# Side-chain replacements in a minibinder against ribosomal protein uL18

The surface that the binder covers on bacterial uL18, a protein of the large ribosomal subunit, is the face of a β-sheet with its adjoining loops and a neighbouring helix. Aromatic side chains lie exposed on the sheet, while the helix is rich in arginine.

Target sequence: MSHTREQGRRTRHRRLRKKVTGLPERPRLCVFRSHNHLYVQLVDDVAGKALCGWSTKDERLKHLKRGGNLDAAKELGALVAADAVKRGVTRVVFDRGGYVYHGRVKALAEAARAGGLQV

Starting binder, a helical protein of 77 residues: MTAREKAAERFVRALDRLLSENGIRLSDSEKTRIQNLLTKYGKKAARKIAKRYGKLLAPEELPFFFEIMDDFIEELQ

Predicted starting complex, target first:
Amino acid sequence: MSHTREQGRRTRHRRLRKKVTGLPERPRLCVFRSHNHLYVQLVDDVAGKALCGWSTKDERLKHLKRGGNLDAAKELGALVAADAVKRGVTRVVFDRGGYVYHGRVKALAEAARAGGLQV
Amino acid sequence: MTAREKAAERFVRALDRLLSENGIRLSDSEKTRIQNLLTKYGKKAARKIAKRYGKLLAPEELPFFFEIMDDFIEELQ
Repeated sequence: MSHTREQGRRTRHRRLRKKVTGLPERPRLCVFRSHNHLYVQLVDDVAGKALCGWSTKDERLKHLKRGGNLDAAKELGALVAADAVKRGVTRVVFDRGGYVYHGRVKALAEAARAGGLQV
Repeated sequence: MTAREKAAERFVRALDRLLSENGIRLSDSEKTRIQNLLTKYGKKAARKIAKRYGKLLAPEELPFFFEIMDDFIEELQ
């Protein structure tokens, strides 16, 4: 019981700090960017938990010479879209995580959109 | 800013976001303290910090958390 109340307060505080909110039917697709890779996570902000995650390190993307370029971002976006749709998620709210909507971040989102994800 | 300082900043930003997604808030002073430790001690401090904060996460969150944090650790020189 005490853990549930504490988790509830943390979840509400996190949602209040965010300008973008993921719902069970339209989760938040958030992005982490390093020099070498992109990482993507679907988050249900009502439940306060991540549903699943992907990265340019994914075994299905091992043919990539580098994870830190536009081609890798495009392939990751397509992979994310395919997997999300398979899980029954077709609509997301994109959270660029404070990154400018440009370059790899933009390429990821646009490839996910092309792959059938409503971004 | 030095390459290590820039890598430390990216580590702290990633850590802060991952913890925030799990309902854990880092204060500005804690972020500064972590930044300074990473700048001074590099990967050794980064591994200890990631391990420490990872203990606060549910077990199902740990694979993704460490996958990301390990990448940022490797950027430290």

Every structure and every effect on binding described here comes from computation, not from experiment.

The binder initially engages through helices 1 and 4. On helix 1, R17 and L18 lie against target F32, and E21 sits among charged target residues. On helix 4, F64, E67, I68 and D71 surround target Y39, while F72 and E75 reach the loop carrying target S34 and H35. Each variant is made from, and compared with, the working design, meaning the best design so far.

## L18→Y/F64→V

For the L18→Y/F64→V variant, predicted affinity declines. In the working design, L18 rests on target F32, and F64 covers target Y39, Q41 and G53. Tyrosine may crowd the first site and valine underfill the second, but the variant has no reliably modelled pose to distinguish these effects.

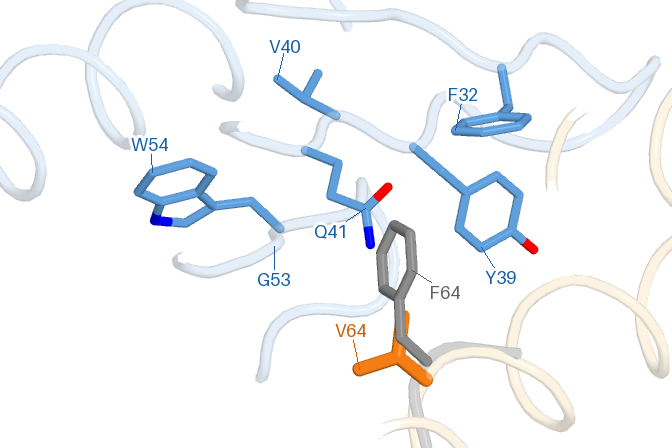
F64→V laid onto the earlier pose, with the old side chain gray, the new one orange, and target residues including Y39, Q41 and G53 blue. In every panel, a dashed line is a polar contact in that particular model; the description keeps to bonds found in a majority of the models.

## I68→W

Modelling suggests that I68→W loosens binding relative to the working design. Binder I68 sits against target F32 and Y39, where a bulky indole plausibly has too little room. No dependable pose emerges to confirm this.

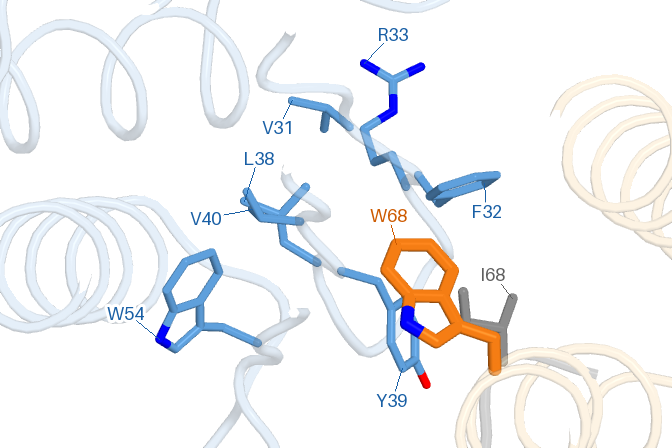
I68→W laid onto the earlier pose, near target F32 and Y39.

## D71→M/E75→H

The D71→M/E75→H form is predicted to perform worse than the working design. Binder D71 hydrogen-bonds to target S34 and Y39, and E75 to the backbone of target H35. Methionine is a poor substitute for a carboxylate in such bonds, although the variant cannot be placed with confidence and either replacement could be responsible.

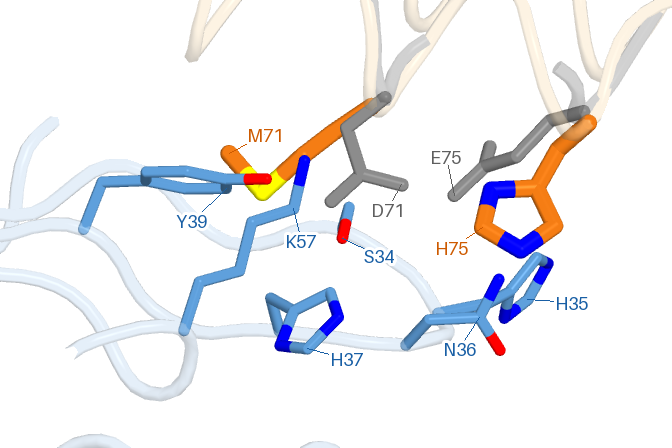
D71→M/E75→H laid onto the earlier pose, near target S34, H35 and Y39.

## F64→L/E75→T

Applying F64→L/E75→T yields what is expected to be a looser binder. Leucine lacks the flat ring that covers the target's sheet, and threonine may be too short to reach target H35. Both explanations are tentative because the variant's position on the target is uncertain.

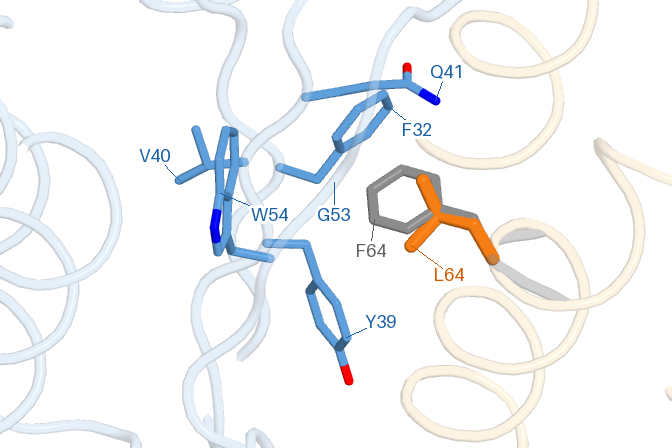
F64→L laid onto the earlier pose, near target Y39, Q41 and G53.

## R17→E

With R17→E, computed affinity falls. Binder R17 donates a hydrogen bond to the backbone of target V31 and lies along target F32. No trustworthy pose results, but glutamate cannot donate that bond and may also be repelled by nearby target D95.

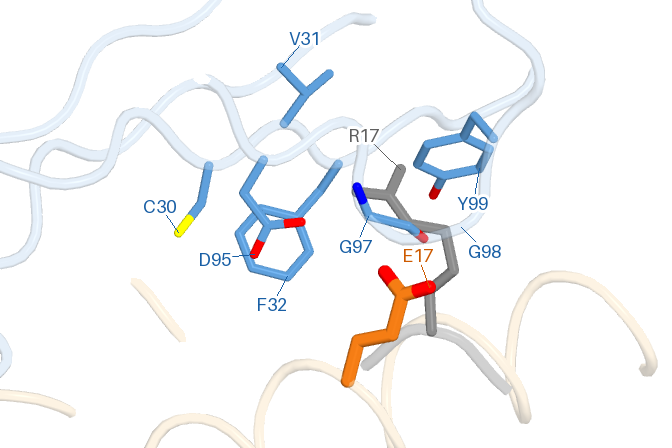
R17→E with target V31, F32 and D95.

## R17→A/F72→M

The calculations suggest that R17→A/F72→M weakens binding. Alanine removes the arginine's reach toward target V31 and F32, while methionine replaces the ring resting on target S34. Without a well-defined complex, neither loss can be singled out. The starting binder remains the working design.

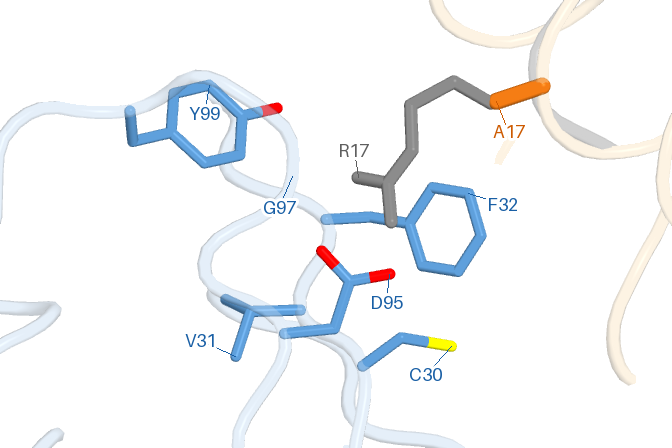
R17→A laid onto the earlier pose, near target V31, F32 and D95.

## E21→I/E67→M

The E21→I/E67→M form is predicted to perform far better than the working design. Binder E21 forms salt bridges with target K18 and R28 and a backbone hydrogen bond to target R14, but also lies near the target's acidic D45 and D95. I21 instead settles on target V43. At binder position 67, methionine keeps the packing on target Y39 and K57 while giving up a hydrogen bond to target S55.

The pose shifts: binder R17 gains a salt bridge with target D95, binder F64 reaches target V40, and binder R10 leaves target H35. Relief of charge repulsion and better nonpolar packing probably outweigh the lost polar bonds, although each replacement's share is unknown. Both are carried forward.

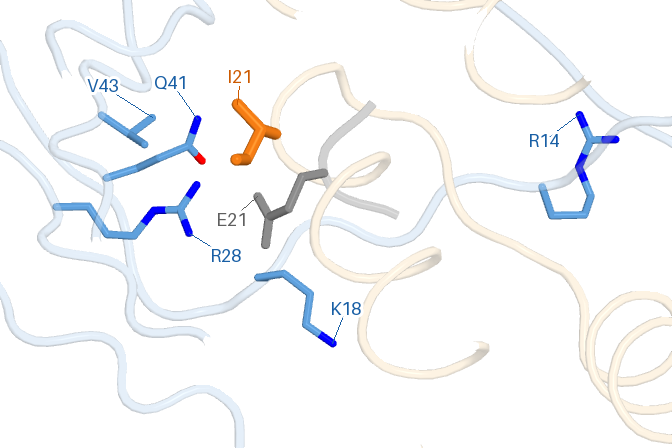
E21→I with target K18, R28 and V43.

## I68→L

Introducing I68→L yields a tighter predicted binder. Leucine touches the same target residues as isoleucine, F32 and Y39, but the pose adjusts and binder M67 gains contact with target S55. Given the tryptophan result, this site seems sensitive to shape, and leucine, branching farther from the backbone, may fit better without adding volume. L68 joins the working design.

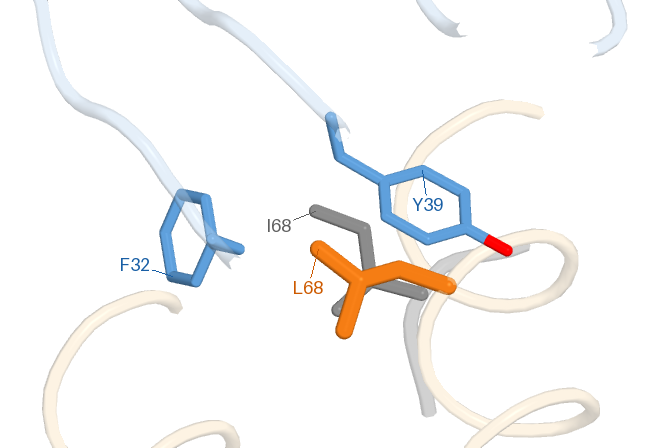
I68→L with target F32 and Y39.

## D16→E

For the D16→E variant, predicted affinity holds roughly steady. Neither acid makes a persistent contact with the target, and the accompanying loss of contact between binder F64 and target V40 appears to cost little. The working design keeps D16.

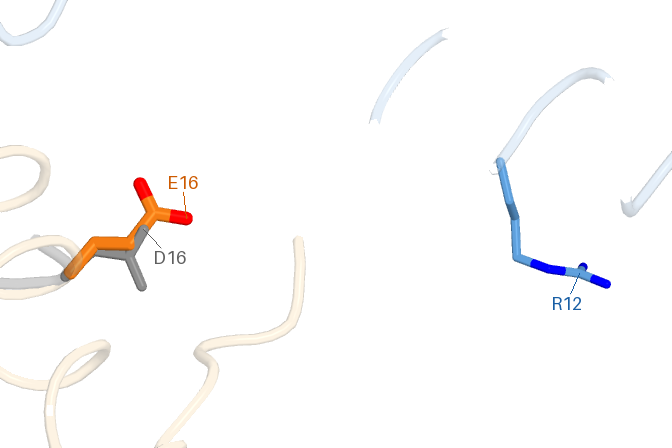
D16→E with target R12.

## F72→V

The modelled complex suggests that F72→V loosens binding. Binder F72 leans on target S34, whereas valine finds no lasting partner. Binder I21 gains contact with target G48, and binder F64 with target F32, but these apparently do not compensate for the lost reach to the loop. F72 stays.

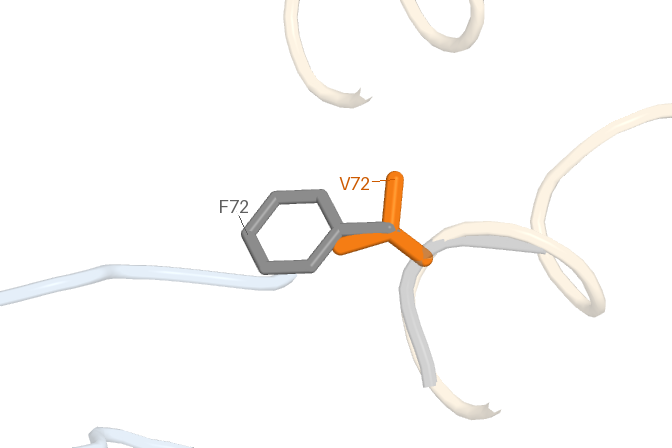
F72→V with the old binder laid onto the new pose and no target residue near enough to draw.

## E61→M

The E61→M form performs far worse in prediction than the working design. Binder E61 only grazes target K49 and A50, and methionine only grazes target Q41. The pose shifts and binder I21 loses its packing on target K49, but these modest changes do not explain so large a decline.

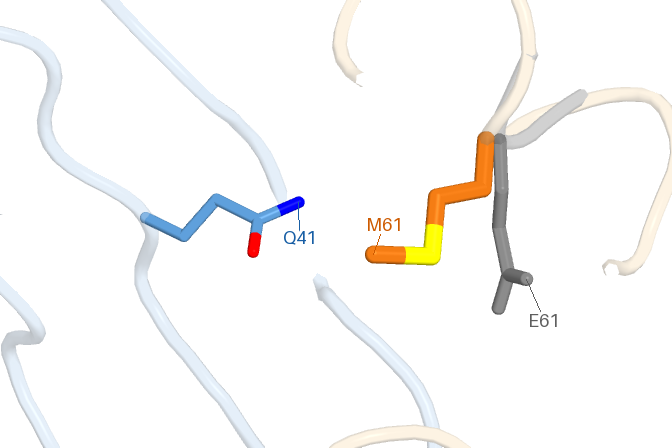
E61→M near target Q41, with the old binder laid onto the new pose.

## R52→K/L68→F/E75→Q

Together, R52→K/L68→F/E75→Q yield a much looser predicted binder, for which no reliable pose is found. Binder R52 has no stable target contact, so the other positions are likelier causes. Phenylalanine may crowd target F32 and Y39, as proposed for tryptophan, and glutamine may weaken the hydrogen bonds to target H35. None of these replacements is kept.

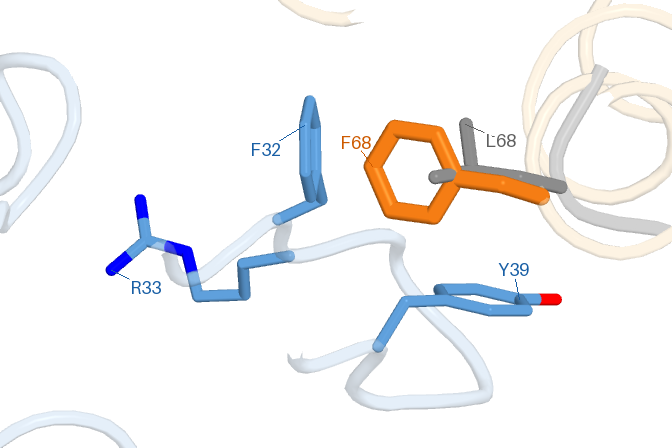
L68→F laid onto the earlier pose, near target F32, R33 and Y39.

## R13→S/S20→E/A50→K

For the R13→S/S20→E/A50→K variant, computed affinity improves. Binder R13 merely brushes target G97, whereas S13 nestles against target E6 and R10 and hydrogen-bonds to both. Binder S20 has no steady partner by this stage, while E20 forms salt bridges with target R17 and R28, despite lying near target D45. Binder position 50 makes no lasting contact in either form.

The pose shifts, bringing binder M1 and E9 onto target T4, while binder R17 leaves target G97 and binder I21 stops packing on target K49. Removing an arginine and adding an acid plausibly suits the target's basic helix, but no replacement is tested alone. All three enter the working design.

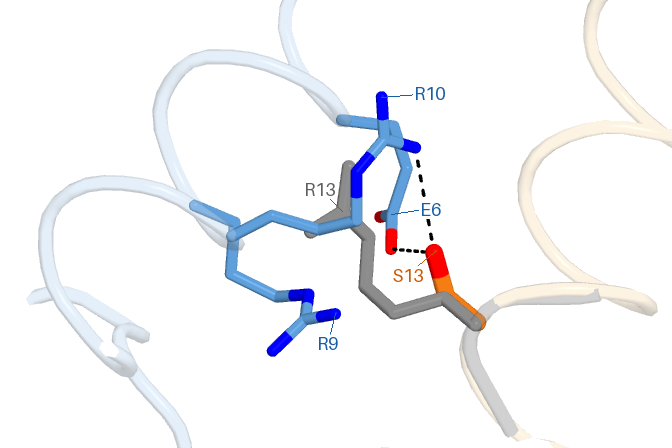
R13→S near target E6, R9 and R10, with the old binder laid onto the new pose.

## G23→H/D71→F

The model suggests that G23→H/D71→F greatly loosens binding. Binder G23 scarcely meets target G48, whereas histidine rests on it and hydrogen-bonds to the backbone of target D45. Binder F71 lies against target H37, Y39, S55 and K57, but lacks the aspartate's hydrogen bonds to target S34 and Y39. Binder I21 also trades packing on target F32 and A50 for K49. The added contacts seemingly cannot repay these losses, though removing a loop glycine could also strain the binder.

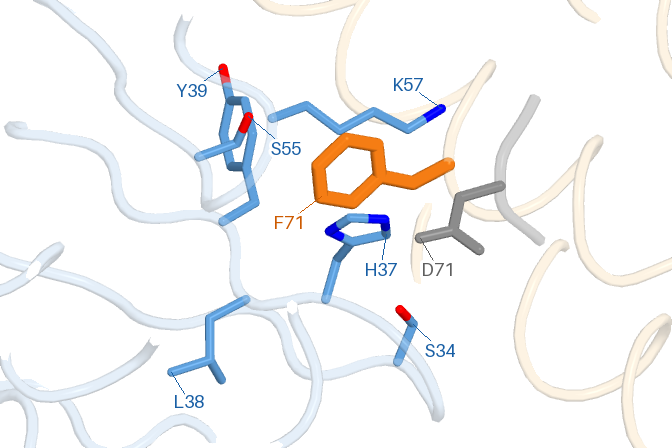
D71→F with target S34, H37, Y39, S55 and K57.

## E9→G

The E9→G form is predicted to perform on a par with the working design. Binder E9 hydrogen-bonds to target T4 and lies against T4 and E6, while glycine only skims target E6 and R10. These peripheral contacts therefore seem to contribute little. E9 is retained.

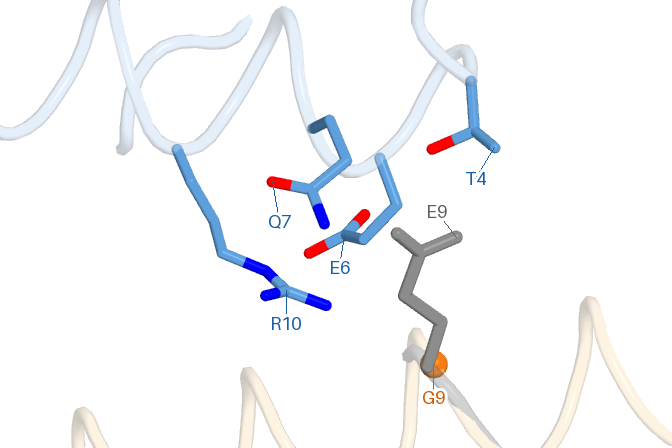
E9→G with target T4, E6 and R10.

## F64→N/D71→E

Applying F64→N/D71→E yields a binder expected to be far looser. Asparagine makes only glancing contact with the sheet that binder F64 covers. Binder E71 stays against target Y39 and gains a salt bridge with target K57, yet loses the hydrogen bonds to target S34 and Y39, suggesting that length matters as well as charge. Binder I21 again leaves target F32 and A50. Either replacement may drive the decline, and neither is adopted.

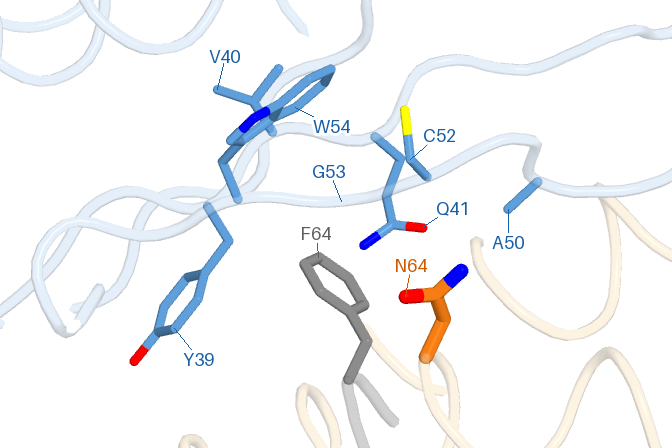
F64→N with target Y39, Q41, A50, C52 and G53.

## E20→Q/F64→R

With E20→Q/F64→R, predicted affinity drops sharply. Neutral glutamine forfeits the salt bridges with target R17 and R28. Binder R64 rests on target C52 instead of Y39, Q41 and G53, and binder M67 loses target S55. Charge pairing and aromatic packing disappear together, so their contributions cannot be separated.

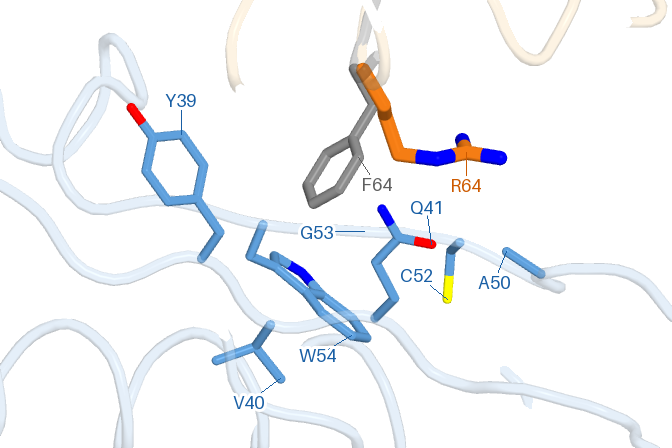
F64→R with target Y39, Q41, C52 and G53.

## R10→Y/R17→H

The modelled complex suggests that R10→Y/R17→H weakens binding. Binder R10 has only marginal contact with target E6 and H35, and tyrosine settles against E6. Binder H17 still meets target F32, but loses the arginine's contact with target H13 and its bond to the target V31 backbone. Despite some new contacts elsewhere, binder L18 and I21 both leave target F32, and binder E75 loses its bond to the target H35 backbone. Losing binder R17 is a plausible cause, consistent with the earlier replacements there. The working design is unchanged.

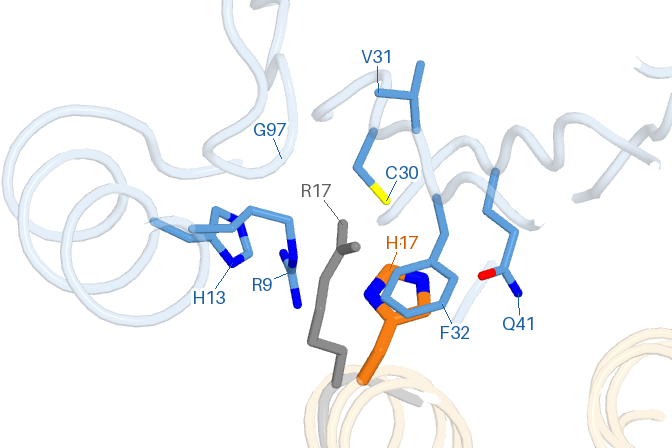
R17→H with target R9, H13, V31 and F32.

## The design carrying R13→S/S20→E/E21→I/A50→K/E67→M/I68→L

The best design overall carries these six replacements. It is predicted to bind far better than the starting binder, and its interface is modelled with confidence.

Final sequence: MTAREKAAERFVSALDRLLEINGIRLSDSEKTRIQNLLTKYGKKAARKIKKRYGKLLAPEELPFFFMLMDDFIEELQ

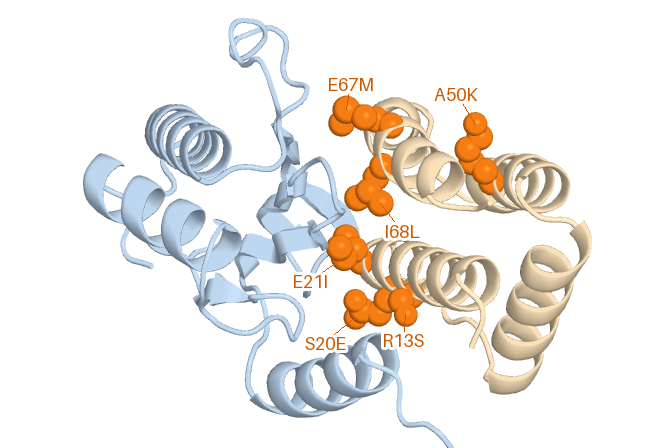
The whole final complex, with the target pale blue, the binder pale orange and the side chains that differ from the start as orange spheres.

## What uL18 wants from a binder

The predictions favor nonpolar coverage of the sheet around target F32, Y39 and V43. On the binder, this means leucine at 18, isoleucine at 21, phenylalanine at 64, methionine at 67 and leucine at 68, with F72 extending the packing to target S34. Of these positions, only 68 and 72 are tested by single replacements.

Around that core, they favor well-placed polar groups: binder R17 for the backbone of target V31, binder D71 for target S34 and Y39, and binder E75 for target H35. Toward the target's basic helix, a small polar residue at binder position 13 and an acid at 20 are favored together. Apart from binder R17, these preferences rest on combined replacements.

The predictions argue against replacing binder R17, D71 or E75, removing the rings at 64 or 72, placing an aromatic residue at 68, or introducing methionine at 61, whose penalty remains unexplained. Glycine at binder position 9 and glutamate at 16 are tolerated, but bring no computed gain.